Mutating a nanobody against an L7Ae family protein

The starting design was a nanobody (VHH) of 117 residues, modelled against two helical stretches of a ribosomal L7Ae/L30e/S12e/Gadd45 family protein from Candidatus Naiadarchaeales. The target sequence may be just one domain of that protein. All structures and outcomes described here are model predictions, not experimental results.

Target sequence: MAKKEIGIDLEIRKAMKAKKIVFGKKQTEKALKQGKAKTIILSKACYYKDLVNSYAKLSGAEVVNYDGGPFKLATTCERKHAVNSITILK

Starting nanobody: QVQLVESGGGLVQAGDSLRLSCAASGRTIILVLGGWFRQAPGKERERVASIWVDVGVTDYADSVKGRFTISRDNAKRTLYLQMNTLKPEDTAVYYCAALDIEFGPYWGQGTQVTVSS

Folding the sequences together gives this model.
Amino acid sequence: MAKKEIGIDLEIRKAMKAKKIVFGKKQTEKALKQGKAKTIILSKACYYKDLVNSYAKLSGAEVVNYDGGPFKLATTCERKHAVNSITILK
Amino acid sequence: QVQLVESGGGLVQAGDSLRLSCAASGRTIILVLGGWFRQAPGKERERVASIWVDVGVTDYADSVKGRFTISRDNAKRTLYLQMNTLKPEDTAVYYCAALDIEFGPYWGQGTQVTVSS
């Protein structure tokens, strides 16, 4: 039973309804510097994942690796274009 | 090329203070994010503290909150870790880390801190 997968999709949908979600590399960096980043979610093909993992390792922020590519993550986020990463805000 | 060099480690007794320094050499600007990590014998490396260099926002591991303070001197491109009320559990090799916009992280070679009872 993949409880992690079910839980993260629910967290994403909650954040979308609350308008507590931002997309992409630049918005992740901004949220981290402002202390507003709760959870960073990386798609399998996120080309900047090493950078985000470094930010998280040094700053202590939480990172979740999404079990899906950018199009699967985009579908969960109700977006037409590929989504490499999202950041759930505090 | 960037080299990070830690200094200030040593042997002290429980309750003592130490100040660690981490200096960057070379022509690289430090940086977006600085941090201190430690590794005790037989344990994995753990994060101790971090600082966003430009805005000064800090974060600490629970085990060191209230005892350790991370800071920086941007003019000298130096990170510091003030360690107060040291405990034997703080014994470890301490590493500094720094991340610039495009590259990294860069790691120092480590400085030993040993706290005896």

Residues are numbered sequentially along each chain, with no antibody numbering scheme. The binder gathered around the target's Leu58, enclosing it with Leu33 in CDR1, Ala97 in CDR3 and the framework residues Phe37 and Arg47, while Ser50 in CDR2 hydrogen-bonded to its backbone. On one side, the binder's Trp52 lay against target Leu32, Lys33, Tyr55 and Ser59, and the binder's Asp54 formed a salt bridge with that lysine. On the other, the binder's Leu99, Pro105 and Trp107 between them covered target Ser54, Tyr55 and Lys57. Each new design was compared with the parent sequence, meaning the best one up to that point.

The predicted effect of V32L, in CDR1, on binding was essentially nil. The binder's valine had only grazed target Tyr55, and the longer leucine rested against it. Added contact does not necessarily improve a design, and the parent sequence was kept.

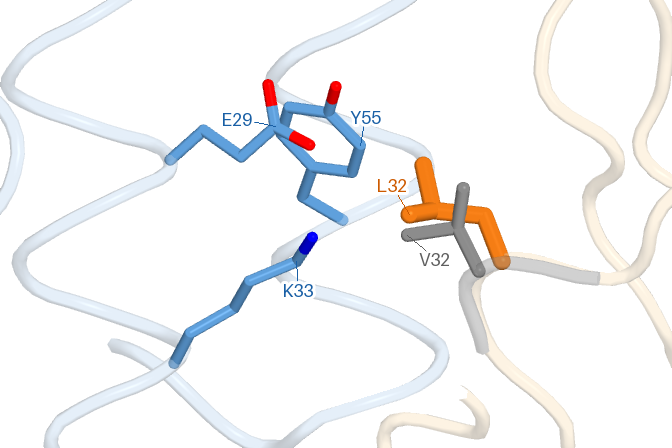
V32L near target Glu29, Lys33 and Tyr55, with the old side chain in gray, the new one in orange and target residues in blue. The close-ups each come from a single predicted structure, whose polar contacts are dashed; the discussion ignores those that don't recur across predictions.

A98Y, in CDR3, was flagged for a large loss of predicted affinity. The binder's alanine had sat just within reach of target Leu58, and with tyrosine the nanobody could not be placed reliably. There may have been no room for an aromatic ring.

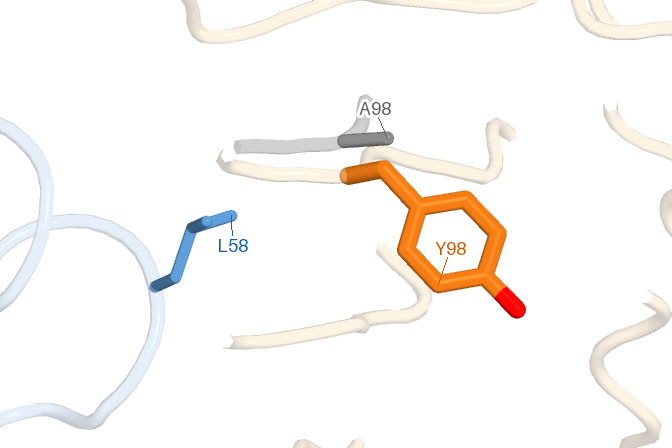
A98Y beside target Leu58.

The thing to know about the pair S50G, in CDR2, and G104P, in CDR3, is that it greatly weakened the predicted interaction. No dependable binding mode emerged. Glycine removed the hydroxyl with which binder Ser50 could bond to the backbone of target Leu58, while proline constrained a flexible position that had skimmed target Ser54. Either or both could have been responsible.

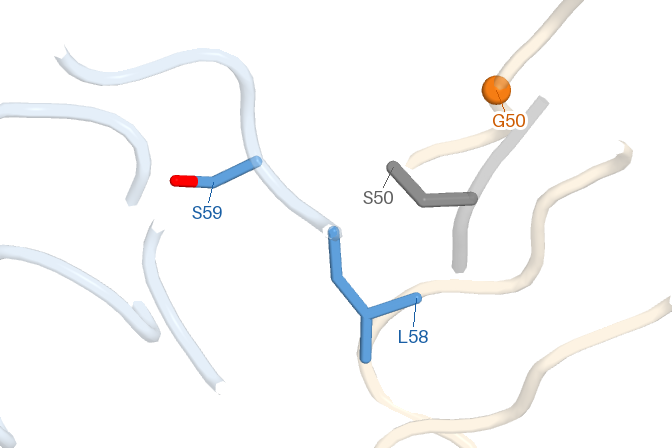
S50G with target Leu58 and Ser59.

For L33Q, the computed effect on binding was strongly unfavorable. The binder's leucine had nestled against target Tyr55 and Leu58, whereas the glutamine design found no settled position. A polar amide was probably a poor match for this hydrophobic patch, where it would shed water without gaining good hydrogen-bond partners.

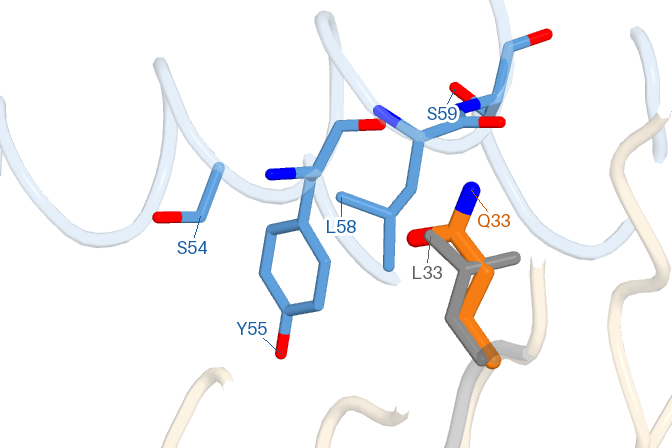
L33Q laid onto the parent's pose, with target Ser54, Tyr55, Leu58 and Ser59.

V32S came with a warning of sharply lower predicted affinity. Although the binder's valine had made little contact with target Tyr55, serine left the model unsure of the whole pose. Since leucine had been tolerated, this position may need some side-chain bulk to support CDR1.

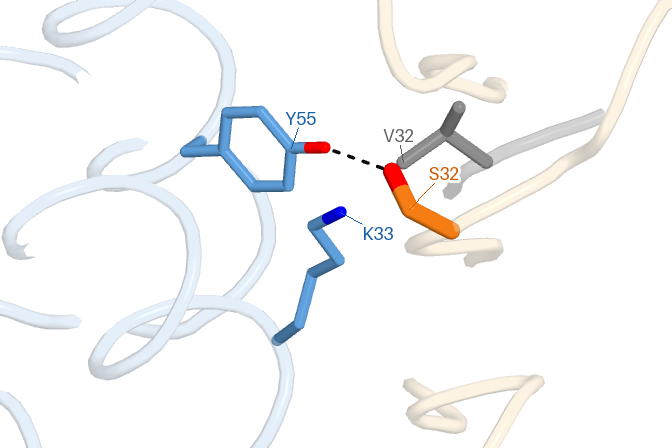
V32S near target Lys33 and Tyr55.

The main point about G104L is that it weakened the modelled interaction. The binder's glycine had lightly brushed target Ser54, and the leucine design had no trustworthy pose. Glycine permits backbone angles that other residues resist, so CDR3 may have relied on it for shape.

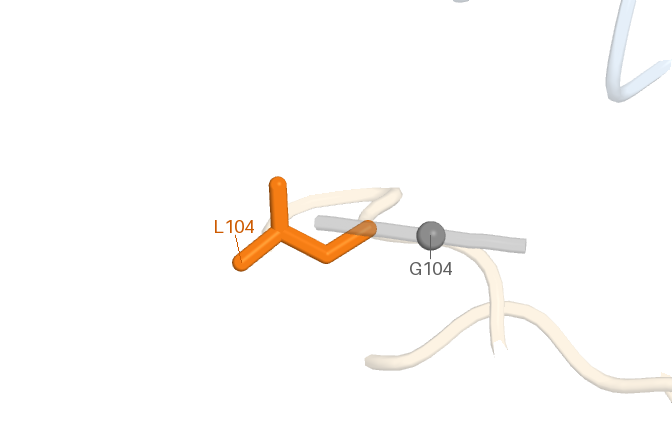
G104L laid onto the parent's pose, with no target residue close enough to be drawn.

The predicted effect of V55T, in CDR2, on binding was favorable. The binder's valine had hardly reached target Lys33, but threonine leaned against it and hydrogen-bonded to its backbone. Binder Trp52 also gained a hydrogen bond to the backbone of target Leu32, and binder Val57 came to rest on target Gln34. Threonine keeps valine's shape while adding a hydroxyl, which plausibly suited the exposed backbone at the end of this helix. This design became the parent sequence.

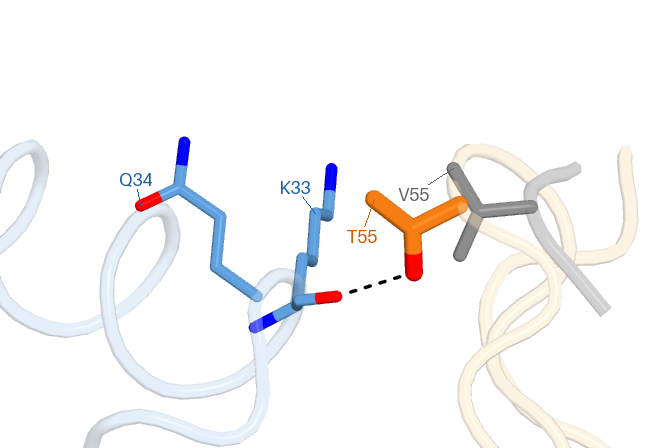
V55T with target Lys33 and Gln34.

L33I was flagged for a gain in predicted affinity. In the parent sequence, the binder's leucine touched target Tyr55, Leu58 and Ser59, while isoleucine kept Leu58 and Ser59 and let go of the tyrosine. The contacts alone do not explain the gain, though a differently branched side chain may have fitted better while staying hydrophobic, as glutamine had not. L33I was carried forward alongside V55T.

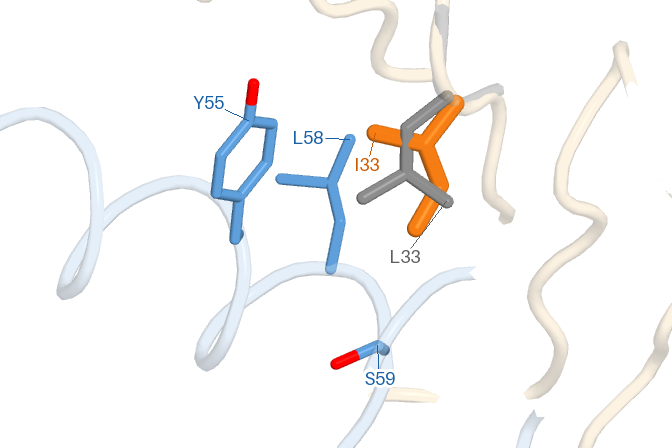
L33I with target Tyr55, Leu58 and Ser59.

What matters about V57R, in CDR2, is that it severely weakened the predicted interaction. The binder's valine had rested on target Gln34, and with arginine the complex could not be modelled with confidence. A long, positive side chain may have been unwelcome near target Lys33 and Lys36.

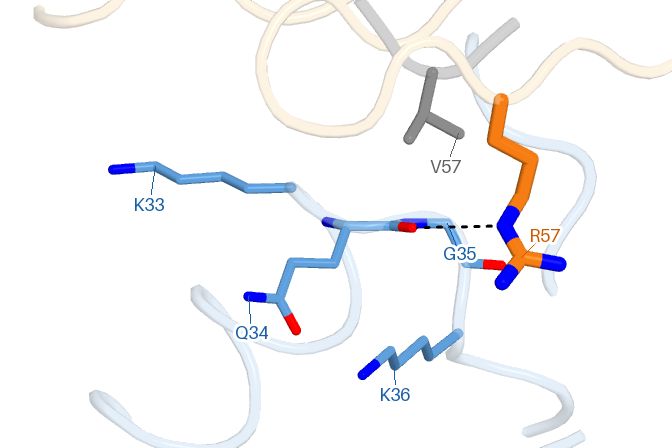
V57R with target Lys33, Gln34, Gly35 and Lys36.

Together, F103R and P105T in CDR3 had a favorable computed effect on binding. Neither phenylalanine nor arginine at binder position 103 held a steady contact with the target. Binder Pro105 by now only skimmed target Ser54, and threonine skimmed both that residue and Leu58, while binder Ala97 eased away from Leu58. These contacts offer no clear explanation, and neither mutation can be credited alone. Both entered the parent sequence.

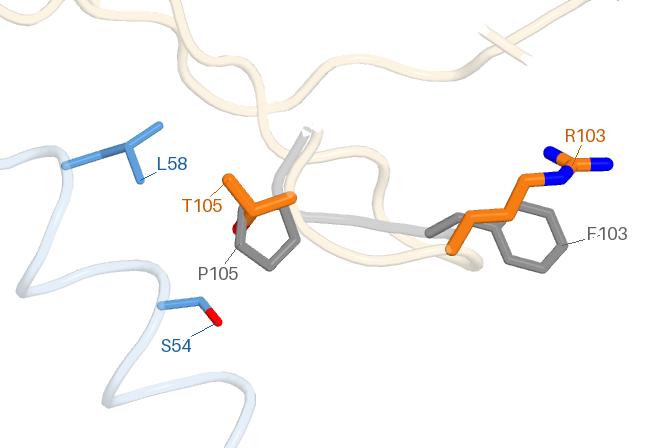
P105T and F103R, with target Ser54 and Leu58.

V57R, tried on this updated parent sequence, was flagged for a steep drop in predicted affinity. This time there was a pose to inspect, in which the binder's arginine lay on target Gly35 instead of Gln34. Binder Trp52 and Thr55 lost their hydrogen bonds to the target backbone, and Thr55 no longer leaned on target Lys33. The arginine seemingly undid what V55T had brought.

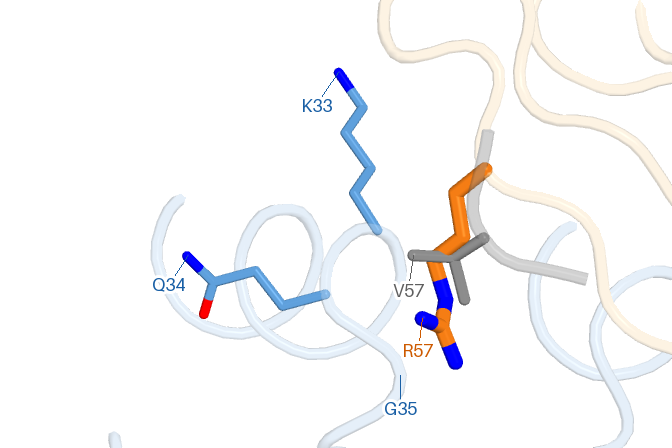
V57R with target Lys33, Gln34 and Gly35.

The thing to know about V32T is that it left the predicted interaction about the same. The binder's valine had grazed target Lys33 and Tyr55, and threonine grazed only the tyrosine. With leucine and threonine tolerated but serine not, size or branching seemed to matter more here than polarity. Valine stayed.

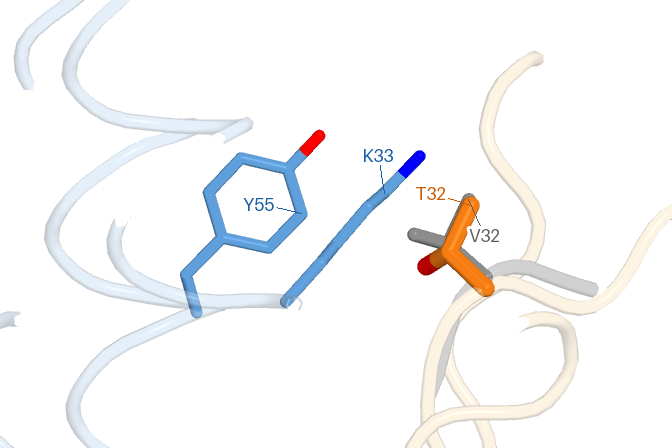
V32T near target Lys33 and Tyr55.

The modelled effect of G34L, in CDR1, combined with W52F, in CDR2, was strongly unfavorable for binding. Binder Gly34 had been at the fringe of target Leu58, and leucine made no lasting contact. Phenylalanine, which lacks tryptophan's ring NH, lost the hydrogen bond to target Leu32 and lay against Gln34, Gly35 and Ser59. Binder Thr55 shifted its bond from target Lys33 to Gln34, binder Val57 left Gln34, and binder Val32 settled on target Lys33. CDR2 appeared to have slid along the target, though the blame cannot be assigned to one mutation.

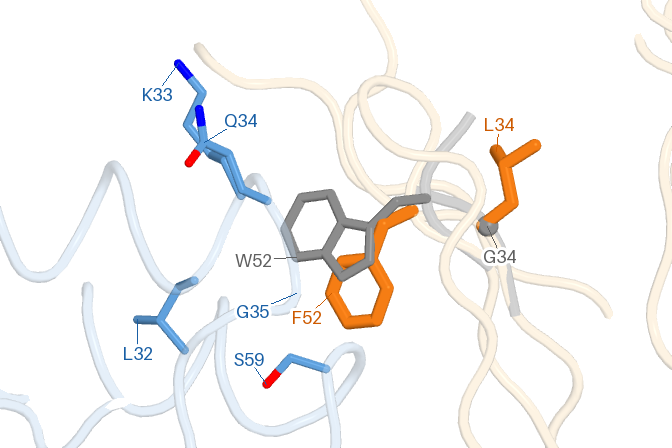
W52F and G34L, with the old binder laid onto the new pose beside target Leu32, Lys33, Gln34, Gly35 and Ser59.

A97I, in CDR3, raised a flag for a large loss of computed affinity. Isoleucine pressed on target Leu58, which the binder's alanine had by then only brushed, but its neighbors rearranged. Binder Ile33 traded target Ser59 for Tyr55, binder Leu99 traded target Ser54 for Leu58, and binder Phe37 lost target Lys57. The extra bulk probably overfilled the space around Leu58.

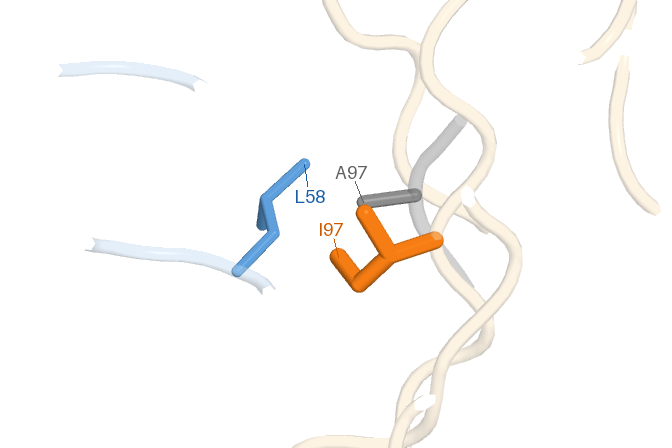
A97I beside target Leu58.

The main point about D59F, in CDR2, is that it weakened the predicted interaction. Aspartate and phenylalanine alike made only glancing contact with target Ser59, and binder Arg47 even gained a hydrogen bond to the backbone of target Lys57. The contacts do not account for the decline, although losing a negative charge could be costly against a lysine-rich target.

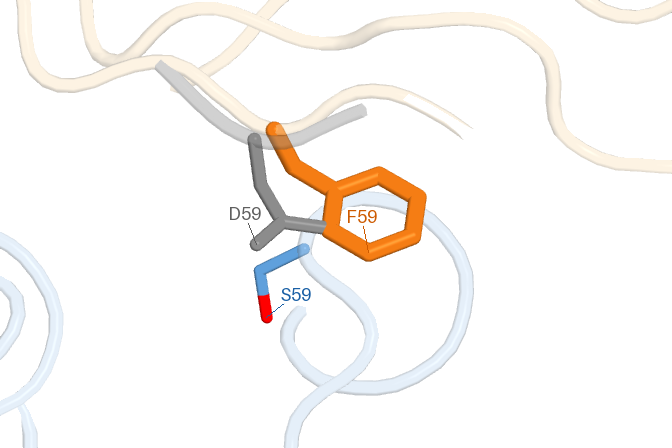
D59F near target Ser59.

For S50L, the predicted effect on binding was heavily unfavorable. Leucine could not reproduce the side-chain hydrogen bond from binder Ser50 to the backbone of target Leu58, and no reliable pose was found. Made alone, this mutation suggested that the position needs small size, a hydroxyl or both.

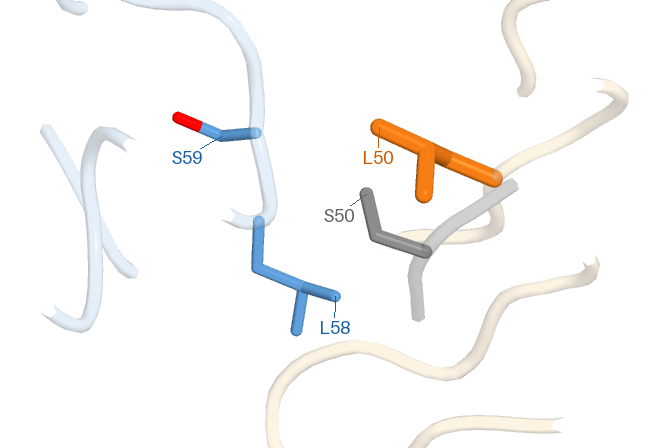
S50L with target Leu58 and Ser59.

S50Y with W52D was flagged for a major loss of predicted affinity. The model could not settle on a placement. Tyrosine put a large ring where binder Ser50 had bonded to target Leu58, and aspartate removed the broad surface that binder Trp52 had spread over target Leu32, Lys33, Tyr55 and Ser59. Both were plausible causes, and this design could not separate them.

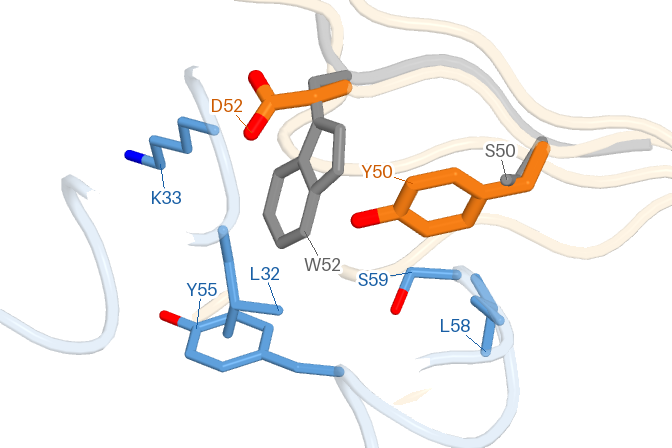
W52D and S50Y laid onto the parent's pose, with target Leu32, Lys33, Tyr55, Leu58 and Ser59.

What matters about G34D is that it left the modelled interaction roughly unchanged. Like the binder's glycine, aspartate stayed at the fringe of target Leu58. The position could evidently accept a small charged side chain, but the mutation was not kept.

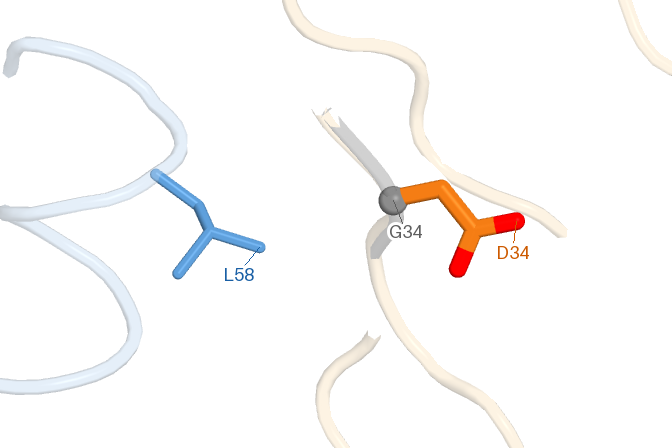
G34D near target Leu58.

The best design overall carried L33I, V55T, F103R and P105T. It was predicted to be far better than the starting design, with moderate confidence in its modelled interface.

Final nanobody: QVQLVESGGGLVQAGDSLRLSCAASGRTIILVIGGWFRQAPGKERERVASIWVDTGVTDYADSVKGRFTISRDNAKRTLYLQMNTLKPEDTAVYYCAALDIERGTYWGQGTQVTVSS

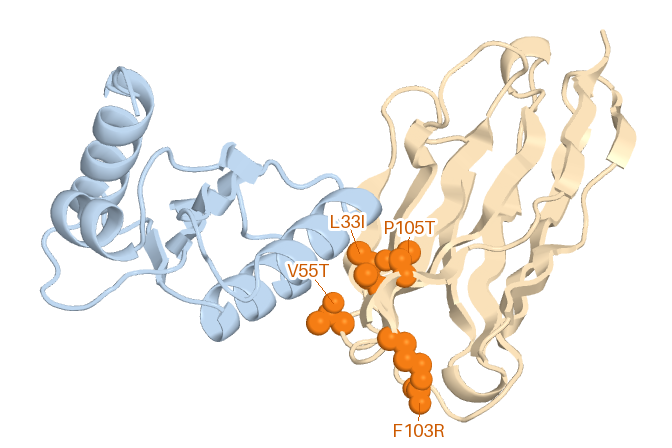
The whole final complex, with the target in pale blue, the binder in pale orange and side chains that differ from the start as orange spheres.

Against this target, the predictions favor a snug, mostly hydrophobic cradle for its Leu58, built from the binder's Ile33, Phe37 and Arg47, with a small Ser50 bonding to the target backbone. The binder's Leu99 and Trp107 extend that surface over target Ser54, Tyr55 and Lys57. At the neighboring helix end, the predictions favor a binder with Trp52 and Thr55 to bond to the backbone of target Leu32 and Lys33, Asp54 to pair with that lysine, and a compact Val57 against target Gln34. Arg103 and Thr105 in the binder are supported only as a pair.

The changes to avoid in the binder, by the same predictions, are added bulk at positions 50, 97, 98 and 104, glutamine at 33, serine at 32, arginine at 57 and phenylalanine at 59. Trp52 is best left in place, though it was only replaced alongside other mutations. At the core of this interface, the predictions rewarded similar-sized substitutions that refined the fit or added a hydrogen bond, rather than larger side chains.